# Reading a minibinder interface on a bacterial oxidoreductase

The target was a bacterial deazaflavin-dependent oxidoreductase of the nitroreductase family, possibly a single domain of the full protein.

Target sequence: MFPLVLLRVRGRRSGELRIVPLVYYTDGDDVILVASSFGRAKHPAWYLNLVANPEVELTAGGVTGRYRAREVEGAERDRLFALARQNYAGYGNYEVMAGERRIPVLALRVA

The starting design was a 76-residue minibinder: QDEDKIVILEPAYDKKGNLIGFAWYYAEDKEKYPGYSPDILLMPPENARKLLKYFKGKDKLIITEKEAIEKILKAQ

The two are predicted to dock like this:
């Protein structure tokens, strides 16, 4: 089961609101998003948009809330990525496939 | 307004040919921005197959943002 949120984020170049259905995980009060892009060498658009415009809306189960994203680094990033792999082992494959692109992990909390 | 925007879904497969989900992108972004990197929606194979039925054998689904979201949520 892959639970979905709808991420509503402004495009960093267009300025237009974009909606992206994404799988997510939770860690305490944080919503965790993993920018794997299926191991592709380039970051997904939503990641670039979210870094540029970190105040966003998430919708799950018909409920919308405002969140602020932060990119997670270091040991915290590695722990959260390991938890993501427990839910979907394919992330390990994507890390190898991404090559030089380190897969970003973002934590979103209610703003 | 948002419901008028056109999105394009394309099936995404792993190295072994297994359906893993869909590329998701707005038609205007791909048109305006060379090298645009689409978003990838992971879906369990069962859910992905439900969504793939709307493609009716075509290799893309070109639909409105609203319809795409409704179909994705329904395939859950």
């Amino acid at each position: 089961m892959f639970p979905l949120v709808l991420l509503r984020v402004r495009g960093r170049r267009s300025g237009e609101l974009r909606i992206v259905p994404l799988v997510y995980y939770t860690d305490g009060d944080d919503v965790i998003l993993v920018a794997s892009s299926f191991g592709r060498a380039k970051h997904p658009a939503w990641y670039l948009n979210l870094v540029a415009n970190p105040e966003v809306e998430l919708t799950a189960g018909g409920v919308t809330g405002r969140y602020r994203a932060r990119e997670v680094e270091g040991a915290e990033r590695d722990r959260l990525f390991a938890l993501a792999r427990q839910n979907y082992a394919g992330y390990g494959n994507y890390e190898v496939m991404a090559g030089e692109r380190r897969i970003p992990v973002l934590a979103l909390r209610v703003a | 307004q948002d419901e008028d925007k056109i999105v394009i879904l394309e099936p995404a497969y792993d190295k072994k040919g297994n359906l893993i989900g869909f590329a998701w992108y707005y038609a205007e972004d791909k048109e305006k921005y060379p090298g645009y990197s689409p978003d990838i929606l992971l879906m369990p194979p069962e859910n992905a197959r439900k969504l793939l039925k709307y493609f009716k054998g075509k290799d893309k689904l070109i639909i409105t943002e609203k319809e795409a979201i409704e179909k994705i949520l329904k395939a859950q």

The site ran along the target strand from Glu16 to Val23, with basic residues such as Arg13 and Arg18 on one side and the aromatic Phe2, Phe38, Tyr88, Tyr91 and Tyr94 on the other. A loop leading into target Ala45 and Trp46 offered backbone hydrogen bonds.

All structures and binding effects described here were computed, not measured. Each variant made one replacement in the parent sequence, meaning the best design up to that point, and the parent changed only where noted.

## Along the target strand and its basic flank

Compared with the parent sequence, p.Ile69Thr was computed to be negative for binding. Ile69, in the binder's third helix, had rested against target Leu6 and Ile19, whereas threonine reached only Leu6. The smaller, more polar side chain probably covered this hydrophobic patch less well.

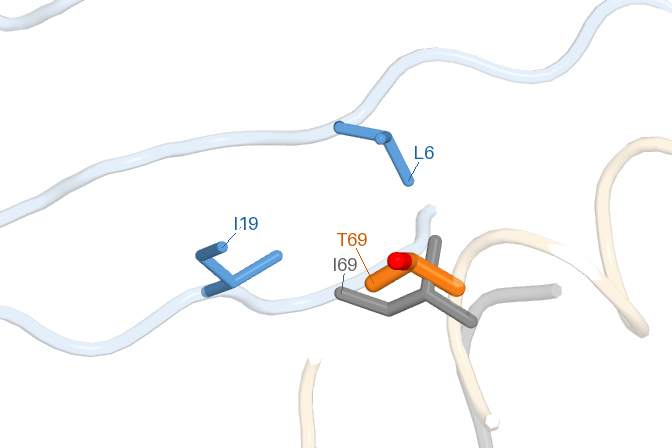
Binder p.Ile69Thr beside target Leu6 and Ile19, with the old side chain in gray, the new one in orange and target residues in blue. The close-ups each come from a single predicted structure, whose polar contacts are dashed; a bond that most other predictions lack is treated as absent in the text.

The p.Lys5Ile variant was predicted to perform worse against the target than the parent sequence. From a binder loop, Lys5 had formed a salt bridge with target Glu16 and a hydrogen bond to the Leu17 backbone. Isoleucine made no lasting contact. Those polar interactions apparently outweighed any repulsion between the lysine and nearby target Arg18.

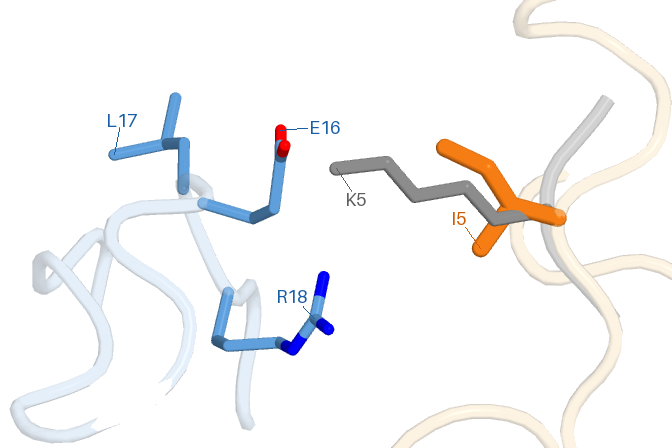
Binder p.Lys5Ile near target Glu16, Leu17 and Arg18.

In the models, p.Gly35Asp seemed to help binding. This binder loop glycine had only grazed target Lys42, while aspartate formed a salt bridge with target Arg13. A short acidic side chain plausibly suited this positively charged corner, and the variant became the parent sequence.

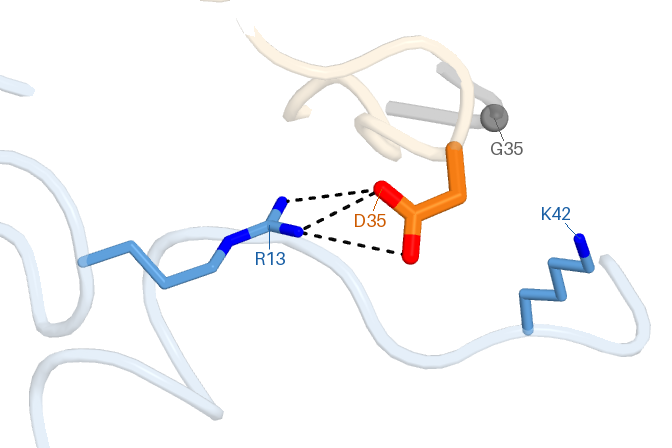
Binder p.Gly35Asp with target Arg13 and Lys42.

The computed effect of p.Asp29Tyr on binding was strongly negative. Asp29, in the binder's first helix, had paired with target Arg18. The variant could not be placed reliably on the target, so the tyrosine's contacts were unknown. Losing the charge pair, adding a bulky ring, or both may have been responsible.

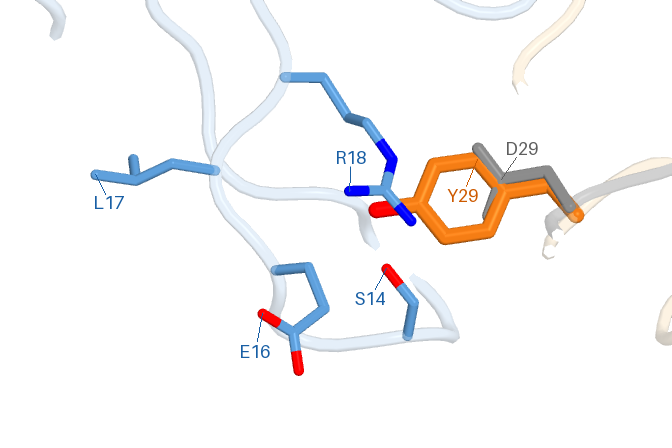
Binder p.Asp29Tyr, superimposed on the parent's pose, near target Ser14, Glu16, Leu17 and Arg18.

## Around target Phe38 and Trp46

The p.Asp14Gln variant performed on par with the parent sequence in the predictions. In that parent, binder loop residue Asp14 lay against target Phe38; glutamine touched target Asn93 and Val96 instead. Binder Leu42 also traded target Tyr94 for Phe38. The exchanges appeared to balance, and aspartate stayed.

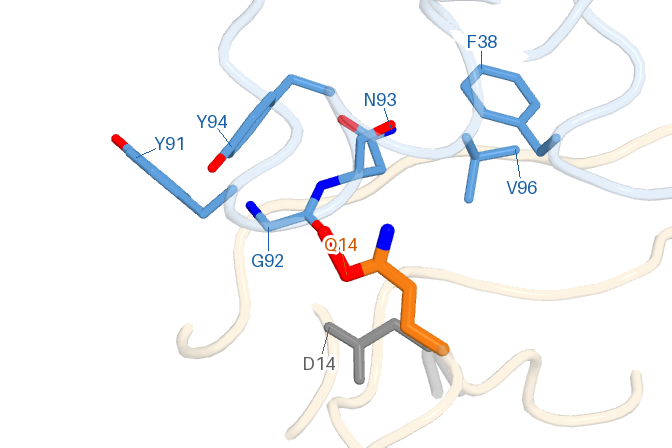
Binder p.Asp14Gln among target Phe38, Asn93 and Val96.

For predicted binding, p.Asp39Glu seemed not to matter. Asp39, on the binder's third strand, had nestled against target Val20 and Trp46 and hydrogen-bonded to the backbone of Ala45 and Trp46. The longer glutamate touched target Leu22, Pro44 and Trp46, with hydrogen bonds to Trp46 and the target Ser37 backbone. One polar network evidently substituted for another, and the parent was retained.

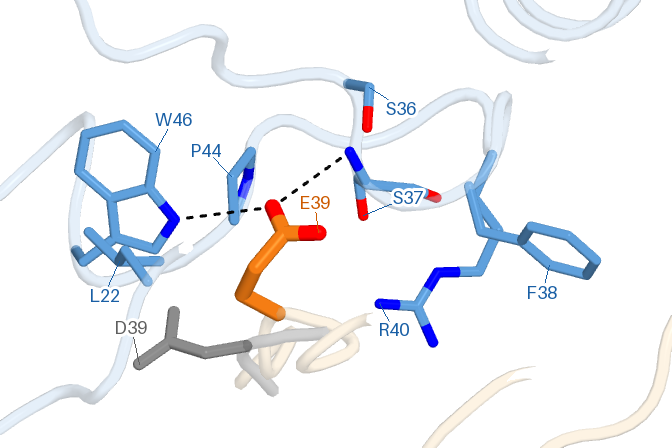
Binder p.Asp39Glu beside target Leu22, Ser37, Pro44 and Trp46.

## The binder's tail and the loop facing target Arg13

Set against the parent sequence, p.Gln76Phe was computed to be positive for binding. The binder's last residue had contacted target Leu4, and phenylalanine covered both Pro3 and Leu4. Binder Leu41 also gained a contact with Leu4, although a few contacts elsewhere disappeared. A nonpolar ring likely matched this greasy stretch better than an amide did. The replacement joined Asp35 in the parent sequence.

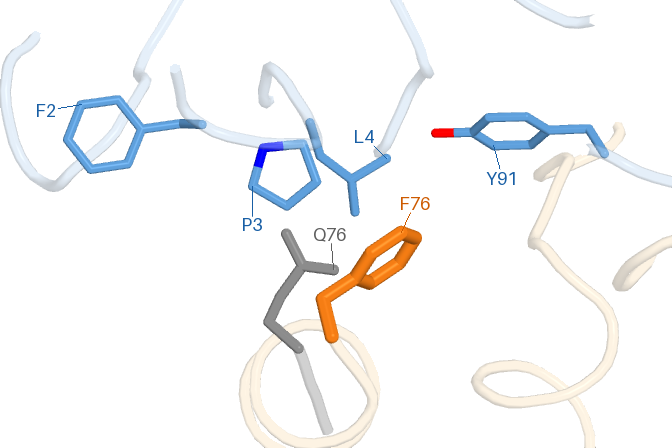
Binder p.Gln76Phe against target Phe2, Pro3 and Leu4.

The p.Asp35Leu variant was predicted to perform far worse than the parent sequence. Binder Asp35 had held its salt bridge to target Arg13 and, by then, a backbone hydrogen bond to target Lys42. Leucine lost both and merely brushed Lys42. A branched hydrocarbon was presumably a poor fit between these charged residues.

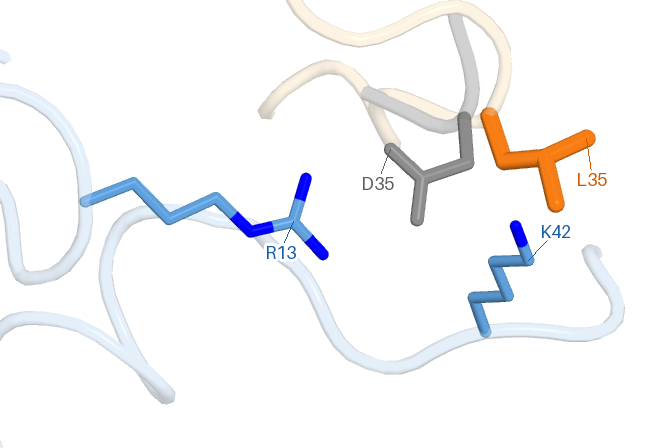
Binder p.Asp35Leu near target Arg13 and Lys42.

The models suggested that p.Asp35Glu hurt binding badly. Yet glutamate kept both the salt bridge to target Arg13 and the backbone hydrogen bond to Lys42, so the local contacts did not explain the drop. Farther away, binder Leu41 lost target Leu4 and binder Phe76 lost target Pro3. The extra methylene may have shifted how the binder sat; charge alone was evidently insufficient.

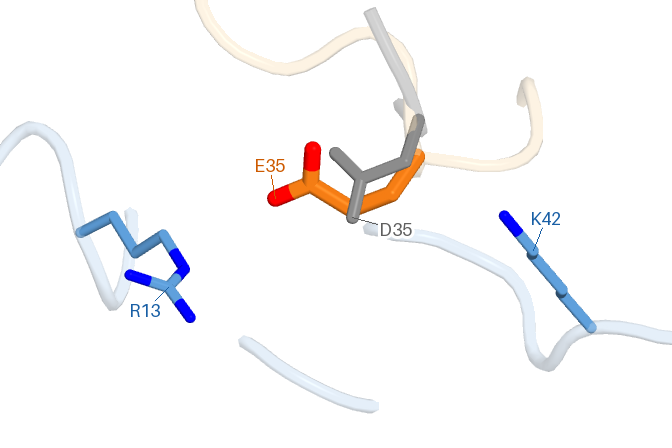
Binder p.Asp35Glu alongside target Arg13 and Lys42.

For p.Phe76His, the computed binding effect was negative. Histidine still touched target Leu4 and added a hydrogen bond to the Phe2 backbone, but gave up phenylalanine's contact with Pro3. Binder Leu41 also slipped off target Leu4. Together with the glutamine result, this suggested that hydrophobic coverage was worth more here than hydrogen bonding.

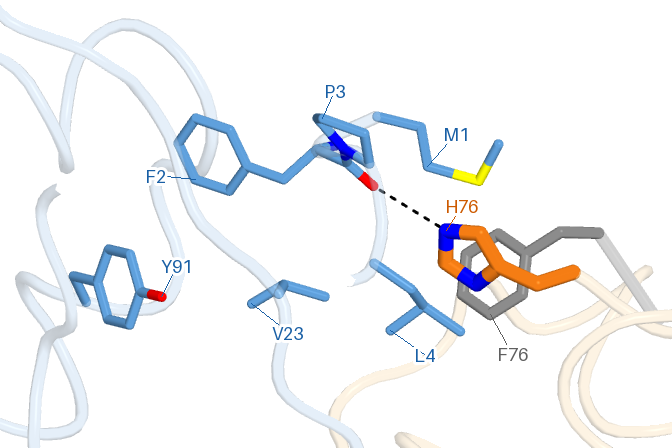
Binder p.Phe76His with target Phe2, Pro3 and Leu4.

## The binder's third strand and the loops on either side

Against the target, the p.Leu41Phe variant was modelled as weaker than the parent sequence. Leu41, on the binder's third strand, had bridged target Leu4 and Pro21; phenylalanine lay against Pro21 and Leu22. Binder Pro44, Ile69 and Phe76 each lost a contact too. The larger ring perhaps disturbed the surrounding fit, despite being hydrophobic.

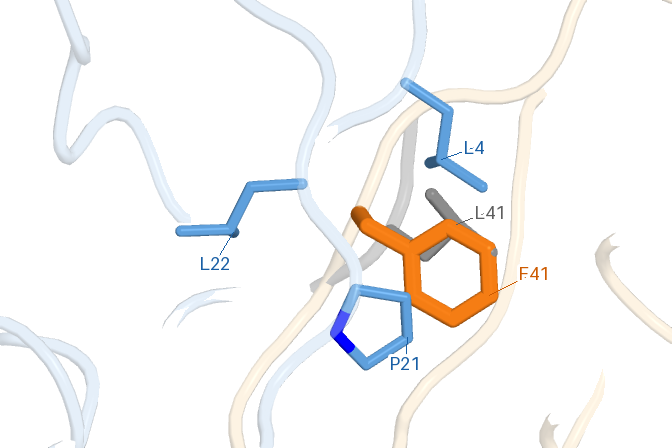
Binder p.Leu41Phe among target Leu4, Pro21 and Leu22.

Reverting with p.Asp35Gly seemed to hurt predicted binding. Glycine kept the backbone hydrogen bond to target Lys42 but lost the salt bridge to Arg13, with no other contact changes, which supported a real contribution from that pair. It cost less than leucine or glutamate had, hinting that an oversized side chain was worse here than none.

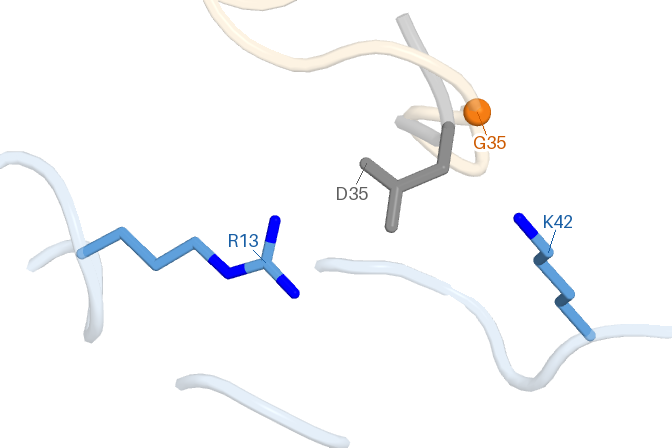
Binder p.Asp35Gly beside target Arg13 and Lys42.

Relative to the parent sequence, p.Pro45Asn came out negative for computed binding. Pro45, in the binder's second helix, had only skimmed target Tyr91 and Gly92, and asparagine found no stable partner. Binder Leu41 and Phe76 lost contacts with target Leu4 and Pro3, respectively. Proline may have contributed mainly by stiffening the backbone.

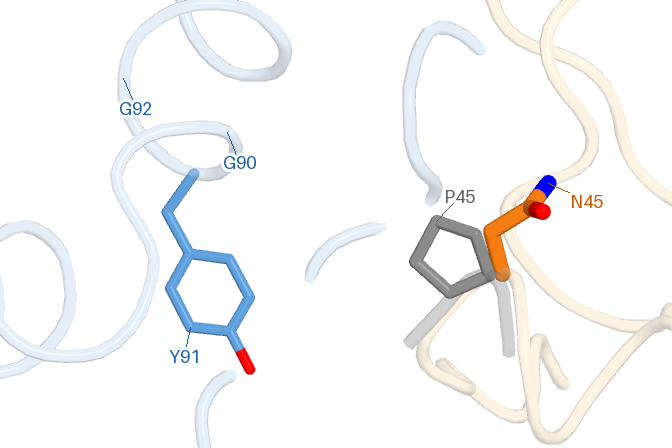
Binder p.Pro45Asn near target Gly90, Tyr91 and Gly92.

The p.Leu42Pro variant fared far worse than the parent sequence in the predictions. Binder Leu42 had sat among target Val23, Phe38 and Tyr91, while proline touched Phe38 and Tyr88. Proline has less reach and lacks the backbone NH that strands use for pairing, so it probably both underfilled this hydrophobic cluster and distorted the third strand.

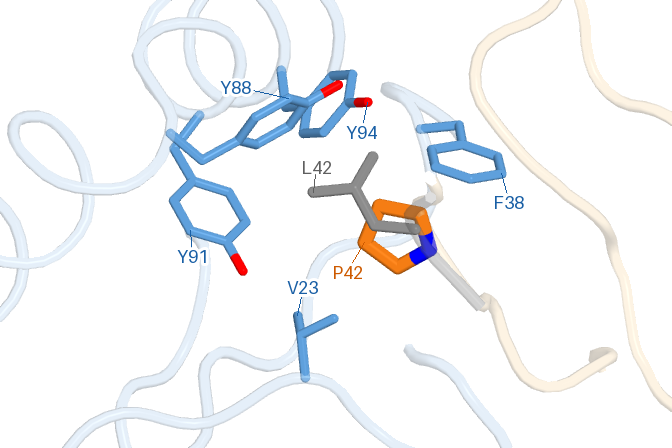
Binder p.Leu42Pro among target Val23, Phe38, Tyr88 and Tyr91.

## Polar partners from target Glu16 to Trp46

In the models, p.Lys5Phe appeared to hurt binding. Binder Lys5 in this parent hydrogen-bonded to the target Leu17 backbone, still close to Arg18. Phenylalanine simply leaned on target Glu16. As with isoleucine, a hydrophobic side chain seemed unable to replace lysine's amino group on this polar surface.

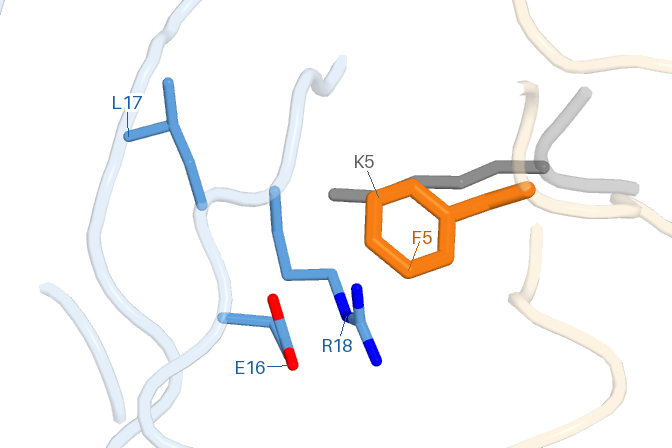
Binder p.Lys5Phe beside target Glu16, Leu17 and Arg18.

Computed against the parent sequence, p.Asp39Leu was strongly negative for binding. The binder adopted a different pose, with leucine against target Phe2, Val23, Phe38 and Tyr88, away from Val20 and Trp46. Leucine resembles aspartate in shape, but its side chain cannot hydrogen-bond to target Ala45 or Trp46. Polar contacts at this position likely helped fix the binder's orientation.

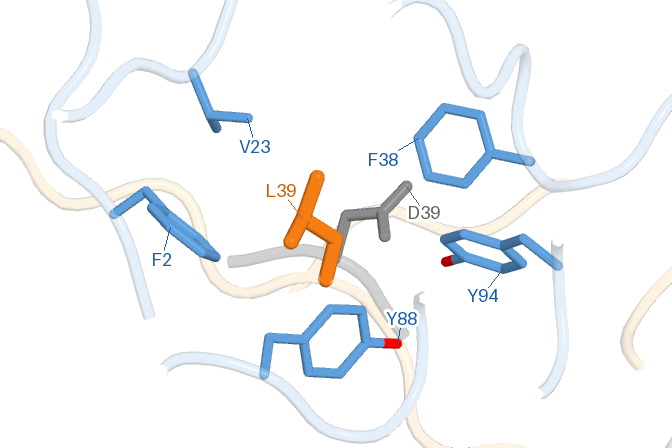
Binder p.Asp39Leu, with the earlier binder superimposed on the variant's pose, near target Phe2, Val23, Phe38 and Tyr88.

The p.Ile40Tyr variant was predicted to perform better than the parent sequence. On the binder's third strand, Ile40 had touched target Phe38 and Arg40. Tyrosine kept both, reached target Ser37 and hydrogen-bonded to Arg40. Binder Ala12 and Ile20 gained contacts with target Phe38 and Tyr94, respectively, though binder Leu42 and Pro44 left target Tyr91. A ring with a polar tip plausibly suited this mixed surface, and the variant became the parent sequence.

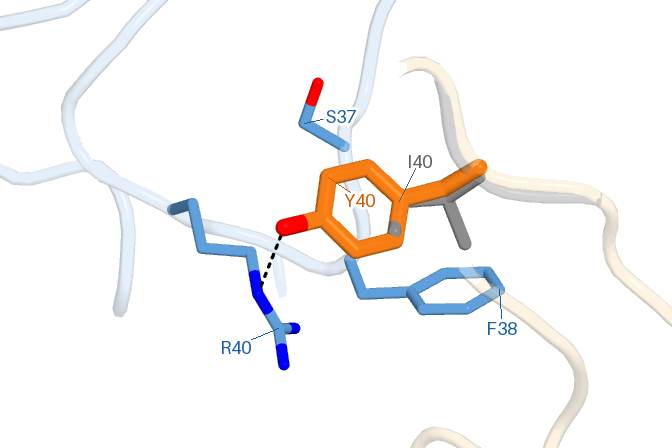
Binder p.Ile40Tyr against target Ser37, Phe38 and Arg40.

As modelled, p.Asp39Asn seemed to make little difference to binding. Asparagine preserved the packing against target Val20 and Trp46 and the hydrogen bond to the Trp46 backbone, losing the one to Ala45. Taken with glutamate and leucine, this implied that hydrogen bonding mattered more here than charge. Aspartate remained in the parent.

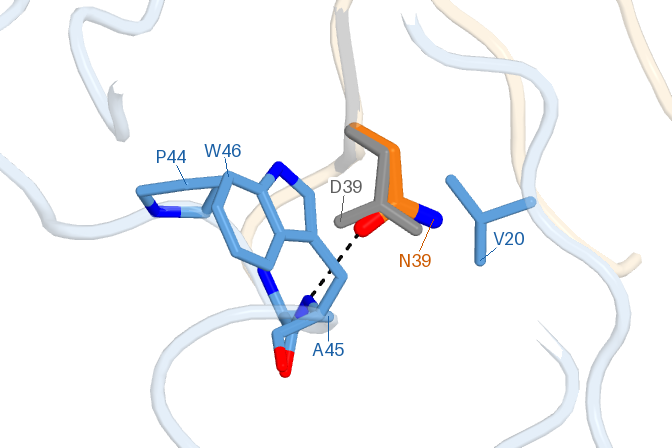
Binder p.Asp39Asn with target Val20, Ala45 and Trp46.

## The interface as a whole

The best design carried p.Gly35Asp + p.Ile40Tyr + p.Gln76Phe. Its predicted binding was far better than that of the starting design, and its interface was modelled with confidence.

Final sequence: QDEDKIVILEPAYDKKGNLIGFAWYYAEDKEKYPDYSPDYLLMPPENARKLLKYFKGKDKLIITEKEAIEKILKAF

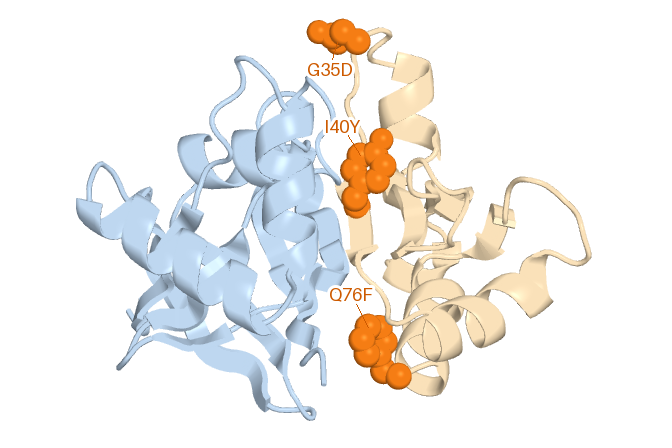
The final complex, with the target in pale blue, the binder in pale orange and the side chains that differ from the start as orange spheres.

The predictions favored a binder anchored by its third strand: a hydrogen-bonding side chain at position 39 (aspartate, glutamate or asparagine) facing target Trp46, tyrosine at 40 against target Phe38 and Arg40, and leucines at 41 and 42. Binder Ile69 and Phe76 extended the hydrophobic cover over target Leu6, Ile19 and the N-terminal residues. Binder Trp24 and Tyr26 hydrogen-bonded to the target Ile19 backbone, though neither was varied.

On the charged flank, the models preferred binder Lys5 near target Glu16, Asp29 opposite Arg18, and specifically aspartate at 35 opposite Arg13. They disfavored hydrophobic or aromatic replacements at binder positions 5, 29 and 39, longer side chains at 35, and polar ones at 69 and 76. They also argued against enlarging Leu41 to phenylalanine, putting proline into the strand at 42, or exchanging Pro45 for asparagine.